# Mutations in a minibinder against dynein light chain roadblock

An arginine projects from a strand of the target, the eumetazoan dynein light chain roadblock. It offers a binder a positive charge, a long side chain to pack against and a backbone open to hydrogen bonding. The starting design, a 94-residue minibinder, pairs its second strand with this target strand and lays its first helix across the neighbouring helical surface.

Target sequence: MSEVEETLKRIGSHKGVIGIIVVNQEGIPIRTTLDNSTTVQYAGLIHQLTAKARSTVRDIDPQNDLTFLRIRSKKHEIMVAPEKEYMLIVIQNPGIAERSS

Starting binder sequence: MRRRRFRVLDRSSLPREEAERIGRELAENLADLIEALGFADDAVLASKKPEDGLPINVILKVKDGKLLAIFTDEESEEELSEEEIEELFEELEQ

The predicted pose of the binder on its target:
């Protein structure tokens, strides 16, 4: 049990969170609350998107780094937070998200 | 021939030429992946500069093989109406 697992439990208890995926630097899921096929599909696509976005941001200005990516649909909001050694992917309902606290 | 059409809308303090250049880079690198997600109406890319980096807050909207990049000063603000978005997409040319 690690700090990552406790963080996942806390985030997963928030209203509206549908799923959480943690991927390593190569885009391999190391933790998930979703089924395997969904996890693999999301992790692969989001990892590629995030890696390209980060690369593009750094090519444009090497002092910049991607800190946040959000993918929205009418039904889902996917929040992506690149961290030091992993990437946190949170999938949630956009109409339930609260502003703070 | 599959040619990705895109448009940049700069509603930020970035110089227009910078927003166009950044938007083209983002469109060329990201549009295929956003479309591959299959369910996304848009993707919001936000960069919090660690220090003196150029801020990048952009909303990428993908529809029917077209990409719209909207640069904003806030990562989640500037909700364009669906009608405005549709007009921007229809203004794209070959």
């Amino acid at each position: 049990m690690s700090e990552v697992e406790e963080t996942l439990k806390r985030i997963g208890s928030h209203k509206g969170v549908i799923g959480i995926i943690v991927v390593n630097q190569e885009g391999i899921p190391i933790r998930t609350t979703l089924d395997n096929s969904t996890t693999v599909q999301y992790a692969g696509l989001i990892h590629q998107l995030t890696a390209k976005a980060r690369s593009t941001v750094r090519d444009i200005d090497p002092q910049n780094d991607l800190t946040f990516l959000r993918i929205r649909s009418k039904k889902h909001e996917i929040m992506v937070a690149p961290e030091k050694e992993y990437m946190l992917i949170v999938i949630q309902n956009p109409g339930i998200a609260e502003r703070s606290s | 021939m599959r040619r990705r059409r895109f448009r940049v809308l700069d509603r930020s303090s970035l110089p227009r030429e910078e927003a166009e250049r950044i938007g083209r880079e983002l469109a060329e690198n990201l549009a295929d992946l956003i479309e591959a997600l299959g369910f996304a109406d848009d993707a919001v890319l936000a960069s919090k500069k660690p220090e003196d980096g150029l801020p990048i807050n952009v909303i990428l909207k993908v529809k029917d093989g077209k990409l719209l990049a909207i640069f904003t000063d806030e990562e989640s603000e500037e909700e364009l109406s669906e009608e405005e978005i549709e007009e921007l997409f229809e203004e794209l040319e070959q």

Every structure and outcome here is a model's prediction, and none comes from an experiment. Each variant is built on the parent sequence, meaning the best design so far, and compared with it. All mutations are in the binder.

## Variant 1: R21L

If R21L were made, binding is predicted to be about the same. Binder Arg21, in the first helix, only grazes target Ile60, and leucine finds no lasting contact. The position seems to contribute little, and the parent sequence keeps its arginine.

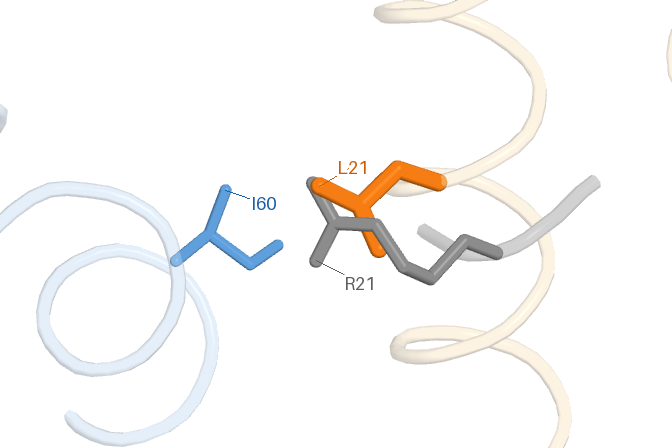
R21L beside target Ile60, with the old side chain in gray, the new one in orange and the target in blue. Only one of the repeated predictions is pictured each time, with dashes for its possible hydrogen bonds; a bond that most other predictions lack is treated as absent in the text.

## Variant 2: S76T

With S76T in place, the binder is predicted to underperform the parent sequence. Binder Ser76, in the second helix, brushes target Arg70, and the threonine variant cannot be placed reliably on the target. So faint a contact does not explain the loss. Serine stays.

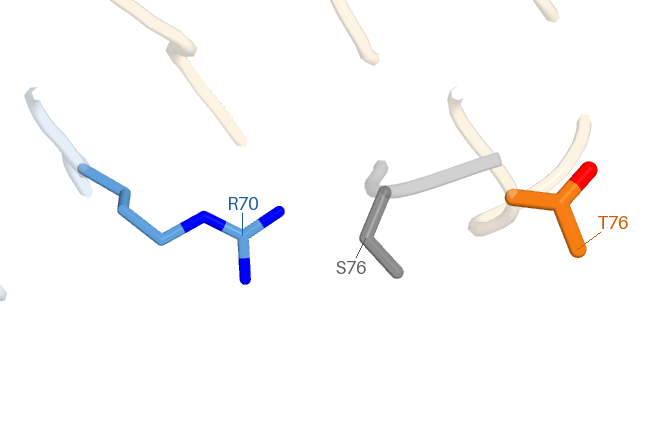
S76T near target Arg70, with the variant laid onto the parent's pose.

## Variant 3: A36W/A43Y

Swapped into the parent sequence, A36W/A43Y severely impairs predicted binding. Binder Ala36 lightly touches target Leu45, while binder Ala43 just reaches target Arg70 and Ile71. With both aromatic rings added, no dependable binding arrangement emerges. Crowding is plausible, though either mutation could be responsible, and neither is kept.

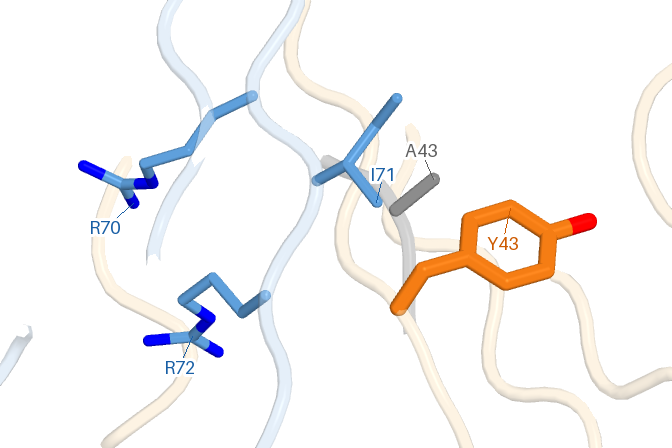
A43Y near target Arg70, Ile71 and Arg72, with the variant laid onto the parent's pose.

## Variant 4: L30F

With L30F in place, computed binding falls. Binder Leu30, in the first helix, nestles against target Leu49, Lys52 and Ala53. Phenylalanine leaves the binder's placement uncertain, perhaps because a rigid ring fits poorly between the helices. Leucine stays.

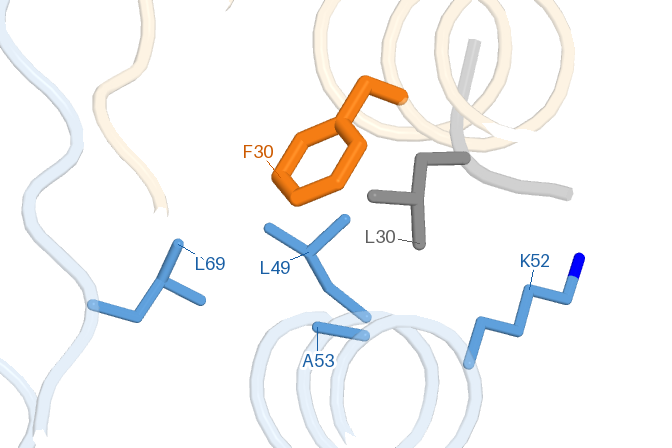
L30F among target Leu49, Lys52, Ala53 and Leu69.

## Variant 5: D42Y

If D42Y were made, binding would be expected to improve. Binder Asp42, in the second strand, meets target Arg72 through backbone hydrogen bonding, packing and a salt bridge. Tyrosine gives up the salt bridge but keeps the rest, and its ring may offer the arginine a broader surface.

Elsewhere, binder Lys61 no longer sits close to the like charge of target Arg72, which may also help, and binder Lys48 loses its packing against target Thr67. D42Y joins the parent sequence.

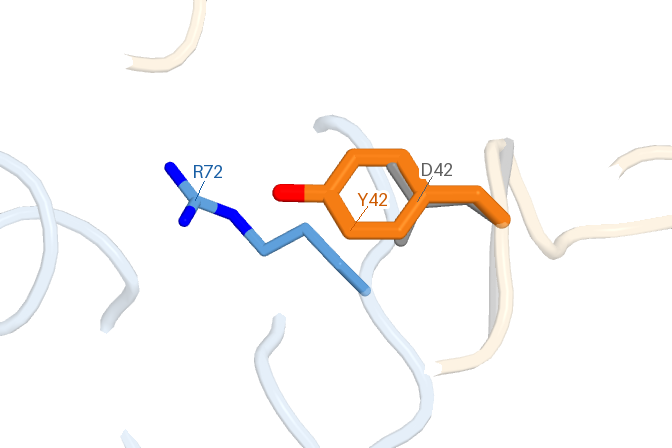
D42Y beside target Arg72.

## Variant 6: F39Y

With F39Y in place, the binder is predicted to fall far short of the parent sequence. Binder Phe39, in the loop before the second strand, rests against the target's Tyr42 and Ile78. Adding just a hydroxyl leaves no trustworthy model of the complex, suggesting that this patch cannot accommodate a polar tip. Phenylalanine stays.

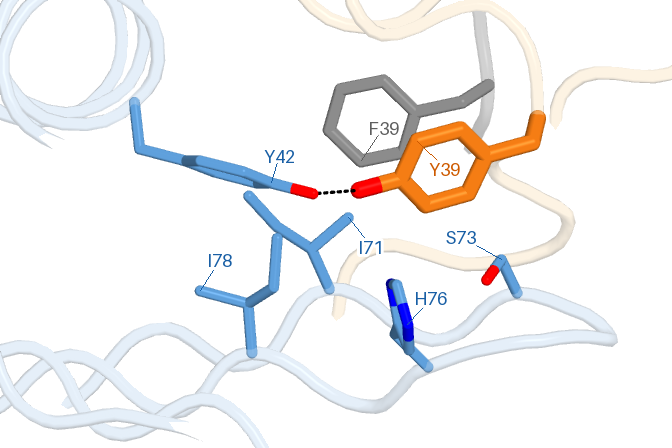
F39Y among target Tyr42, Ile71, Ser73, His76 and Ile78.

## Variant 7: L45I

Swapped into the parent sequence, L45I sharply weakens modelled binding. Binder Leu45, in the second strand, contacts target Leu66, whereas the isoleucine variant has no well-defined position on the target. The two side chains are equal in size, so shape probably matters: isoleucine branches closer to the backbone. The mutation is dropped.

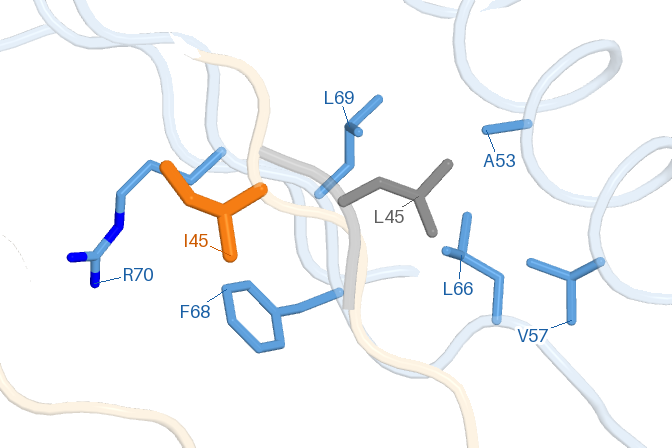
L45I among target Ala53, Val57, Leu66, Phe68, Leu69 and Arg70.

## Variant 8: A40L/Y42E

With A40L/Y42E in place, predicted binding falls steeply. In the binder's loop, Leu40 packs against target Ile71, which alanine only skims. Binder Glu42 keeps the backbone pairing with target Arg72 but trades tyrosine's packing for a salt bridge.

Helix contacts also rearrange, with binder Leu30 leaving target Leu49 and Lys52. The loss cannot be assigned to either mutation alone, and neither is kept.

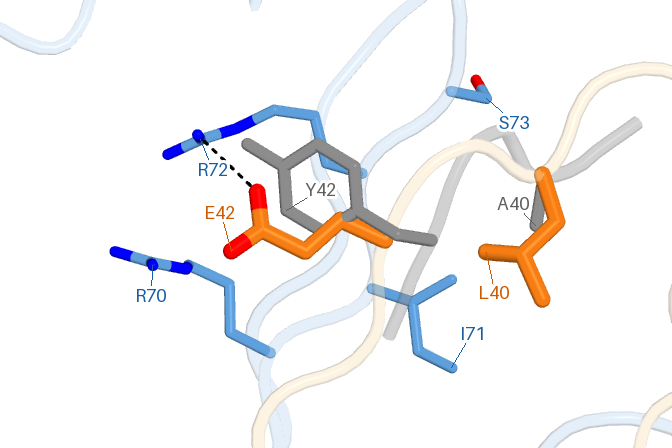
A40L/Y42E beside target Arg70, Ile71, Arg72 and Ser73.

## Variant 9: L26Q/L45W

If L26Q/L45W were made, binding is predicted to be badly compromised. Binder Leu26 lies against target Thr56 and binder Leu45 against target Leu66, but the variant cannot be positioned with confidence. Glutamine brings polarity to one packing site and tryptophan brings bulk to the other, and either could do harm. Both leucines stay.

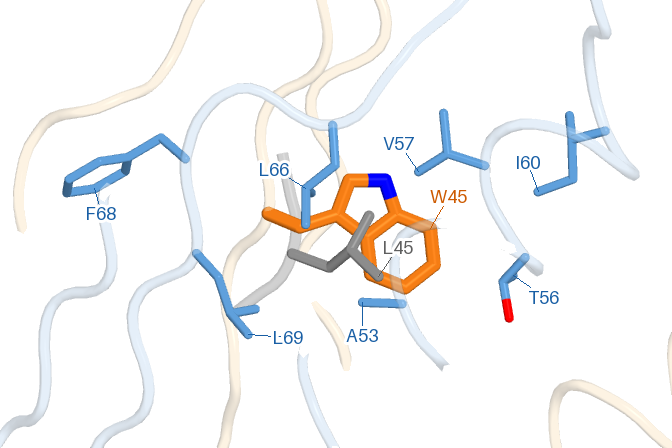
L45W among target Ala53, Thr56, Val57, Ile60, Leu66, Phe68 and Leu69.

## Variant 10: E25V

With E25V in place, the binder is predicted to outbind the parent sequence. Binder Glu25, in the first helix, touches target Ile60 while holding its negative charge near target Asp59. Valine keeps the packing and removes the repulsion, a likely source of the gain.

Binder Leu45 and Ile56 also pick up target Val57 and Ile60, respectively. Some contacts lapse, including the salt bridge from binder Lys49 to target Asp61. E25V is carried forward.

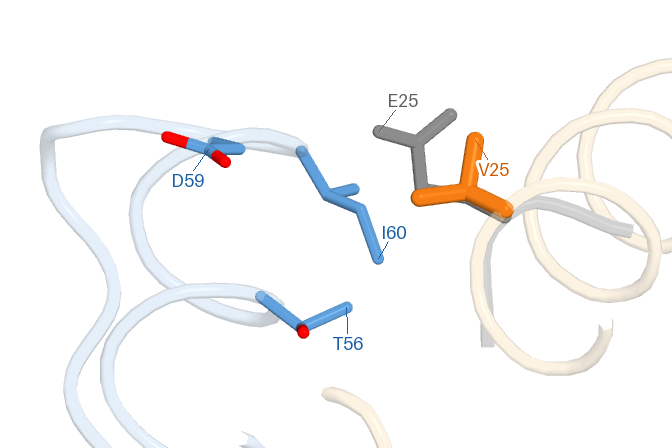
E25V beside target Thr56, Asp59 and Ile60.

## Variant 11: L30N

Swapped into the parent sequence, L30N impairs computed binding. Binder Leu30 presses against target Lys52 and Ala53, while asparagine holds no stable contact. Nearby, binder Leu33 loses target Gln48 and Leu49. Together with L30F, this suggests a need for a medium-sized aliphatic side chain, and leucine is retained.

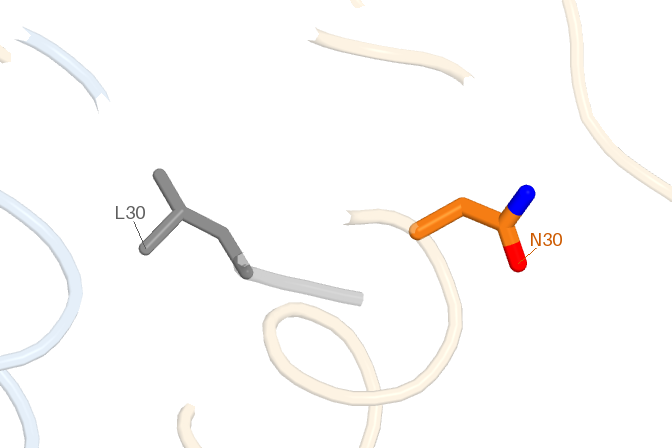
L30N with the parent laid onto the new pose and no target residue near enough to draw.

## Variant 12: V44Q

With V44Q in place, predicted binding stays about level. Binder residue 44 pairs with the backbone of target Arg70 in both designs. Glutamine replaces valine's packing on that arginine with a hydrogen bond and reaches target Phe68, while binder Lys49 regains its salt bridge to target Asp61. The new contacts bring no clear benefit, and valine stays.

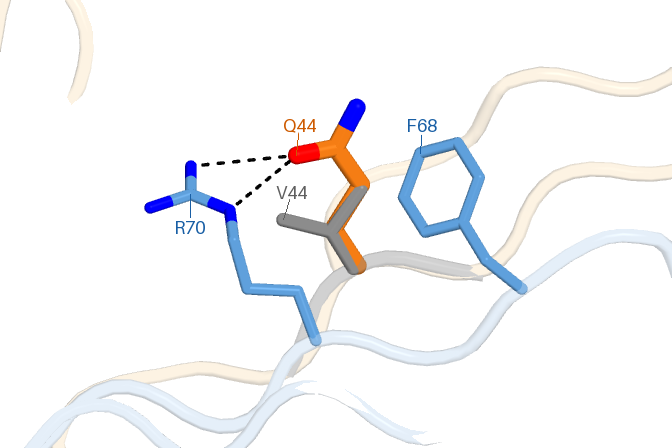
V44Q beside target Phe68 and Arg70.

## Variant 13: Y42K

If Y42K were made, binding would be expected to suffer greatly. Binder Lys42 preserves tyrosine's backbone pairing and packing with target Arg72, but sets one positive charge beside another. Binder Asp41 also loses its hydrogen bond to the backbone of target Lys74. Repulsion is the likely cause, and tyrosine stays.

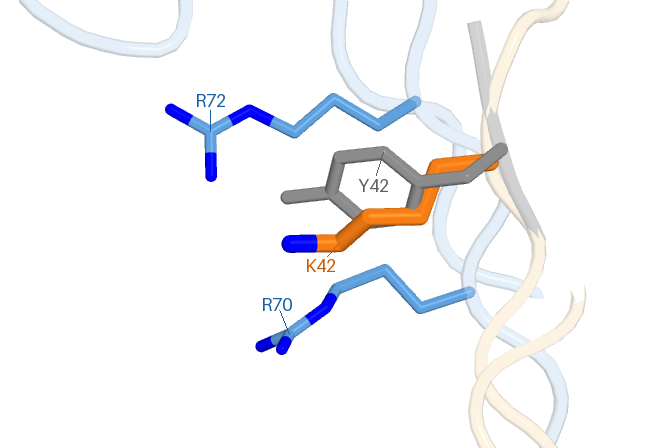
Y42K beside target Arg70 and Arg72.

## Variant 14: Y42A

With Y42A in place, the modelled binder underperforms the parent sequence. Binder Ala42 loses tyrosine's hold on target Arg72 and only brushes target Leu69, Arg70 and Ile71. The binder shifts, and its Asp41 lets go of target Ser73 and Lys74. A larger side chain may help keep the strands aligned. The parent sequence is unchanged.

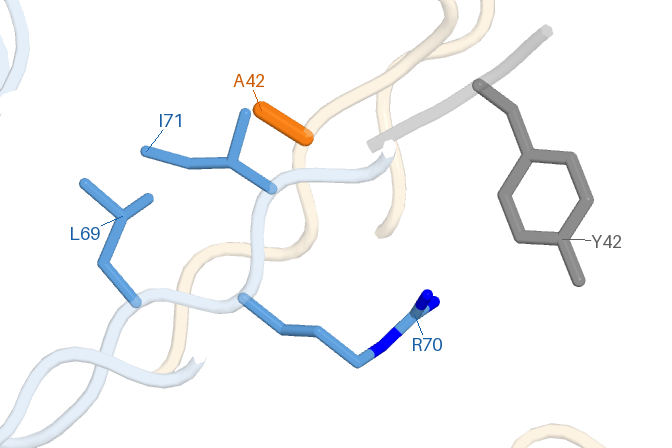
Y42A near target Leu69, Arg70 and Ile71, with the parent laid onto the new pose.

## Variant 15: F39H

Swapped into the parent sequence, F39H greatly impairs predicted binding. Binder Phe39 sits against target Tyr42 and Ile78, but histidine's smaller, more polar ring makes no persistent contact. As with F39Y, the patch appears to prefer a fully nonpolar ring. The mutation is dropped.

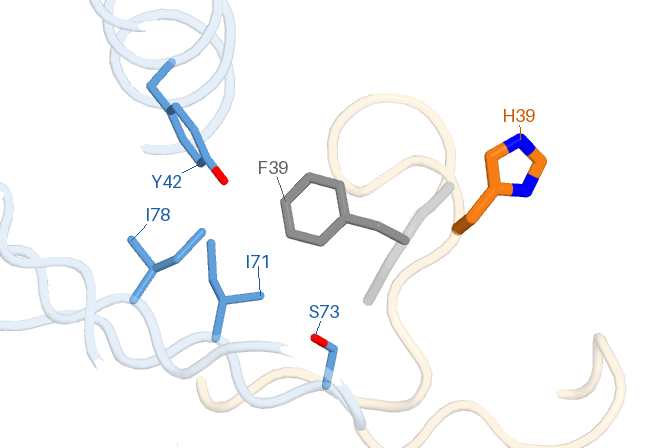
F39H among target Tyr42, Ile71, Ser73 and Ile78.

## Variant 16: N29D/F39M

With N29D/F39M in place, computed binding drops sharply. In the binder's first helix, Asp29 keeps asparagine's contact with target Lys52 but loses target Thr56. Binder Met39 leaves target Tyr42 and Ile78 and merely grazes target Arg72 and Ser73. Losing the ring is a plausible cause, given the other variants at this position, but N29D may share the blame. Neither is kept.

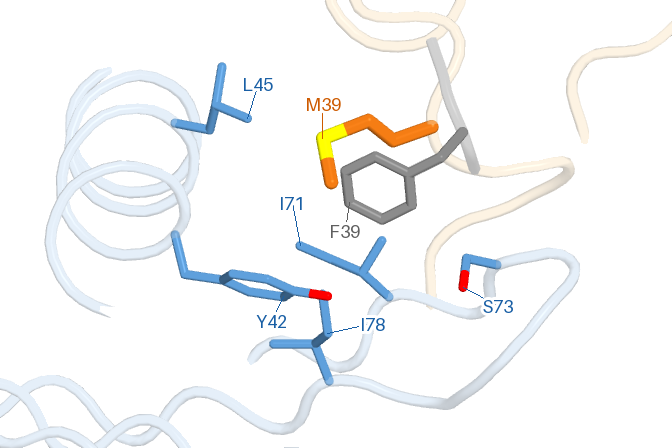
F39M among target Tyr42, Leu45, Ile71, Ser73 and Ile78.

## Variant 17: V25K/N29A

If V25K/N29A were made, binding is predicted to be compromised. Like the residues they replace, binder Lys25 touches target Ile60, and binder Ala29 touches target Lys52 and Thr56. Binder Leu26 gains target Thr56 and Ile60, while binder Leu45 loses target Val57. These contacts do not clearly explain the decline, and the pair is dropped.

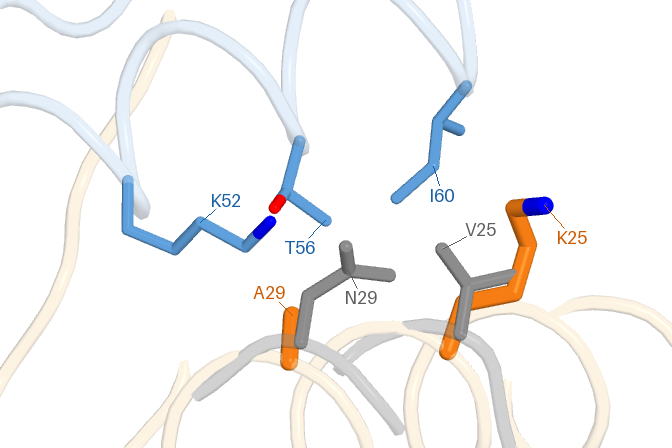
V25K/N29A beside target Lys52, Thr56 and Ile60.

## Variant 18: L33T/Y42E

With L33T/Y42E in place, the binder is predicted to trail the parent sequence by a wide margin. Binder Leu33, in the first helix, spans target Gln48, Leu49 and Lys52, of which the shorter threonine reaches only Leu49. Binder Glu42 still pairs with and lies against target Arg72, but binder Asp41 loses target Ser73 and Lys74. Either mutation may contribute, and neither is kept.

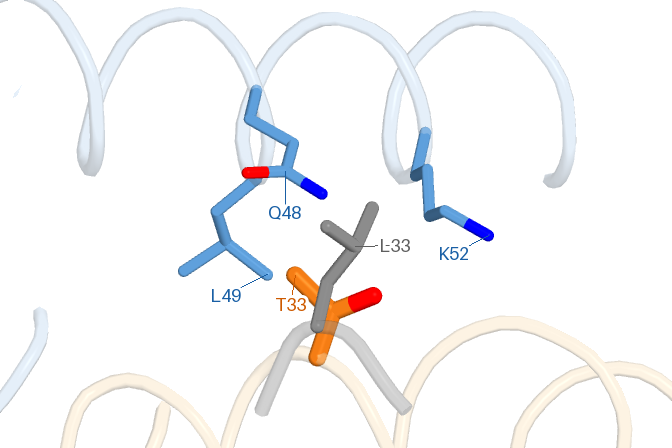
L33T beside target Gln48, Leu49 and Lys52.

## Variant 19: A43V/A46Q

Swapped into the parent sequence, A43V/A46Q boosts predicted binding. Binder Ala43 hardly reaches the target, whereas valine packs against target Leu49, Leu69 and Ile71. Binder Gln46 keeps alanine's backbone pairing with target Thr67 and Phe68 and its packing on that ring, and adds hydrogen bonding to Thr67.

Binder Lys49 forms its salt bridge to target Asp61, while binder Leu45 loses target Val57. Fuller packing and the added hydrogen bonding could both help, but their effects are not separated. Both mutations are carried forward.

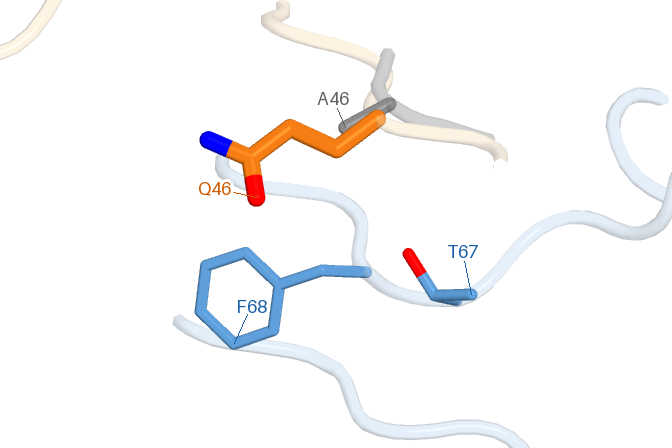
A46Q beside target Thr67 and Phe68.

## The resulting design: E25V/D42Y/A43V/A46Q

The best design overall carries E25V/D42Y/A43V/A46Q. It is predicted to bind far better than the starting design, and its interface is modelled with confidence.

Final binder sequence: MRRRRFRVLDRSSLPREEAERIGRVLAENLADLIEALGFADYVVLQSKKPEDGLPINVILKVKDGKLLAIFTDEESEEELSEEEIEELFEELEQ

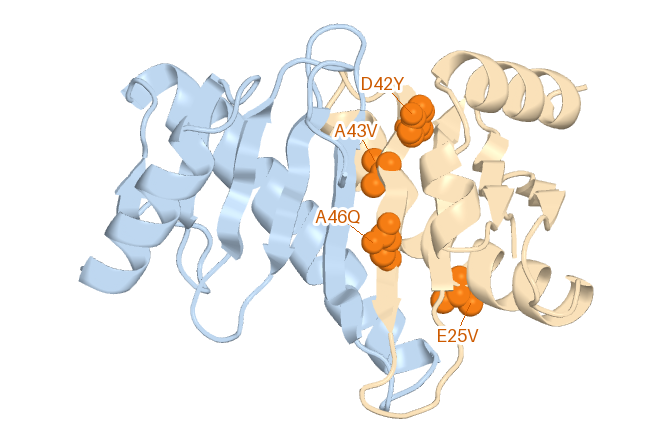
The whole final complex, with the target in pale blue, the binder in pale orange and the side chains that differ from the start as orange spheres.

## What this target wants from a binder

The predictions favor a binder strand that pairs, backbone to backbone, with target Arg72, Arg70, Phe68 and Thr67. Facing Arg72, tyrosine is the best residue tried at binder position 42, ahead of an aspartate that forms a salt bridge. Further along the binder strand, Val43 and Gln46 are favored as a pair, position 44 accepts valine or glutamine, and position 45 prefers leucine.

On the binder's first helix, the predictions favor aliphatic side chains: Val25 against target Ile60, and Leu30 against target Leu49, Lys52 and Ala53. Binder Leu26, Asn29 and Leu33 extend this face, although they are changed only alongside other mutations. In the following loop, binder Phe39 is the favored partner for target Tyr42 and Ile78.

The predictions argue against a negative charge near target Asp59 and a positive one near target Arg72. In the binder, they also disfavor alanine at position 42, polar rings at 39, isoleucine at 45, phenylalanine or asparagine at 30, threonine at 76, and large aromatics at 36 and 43 together.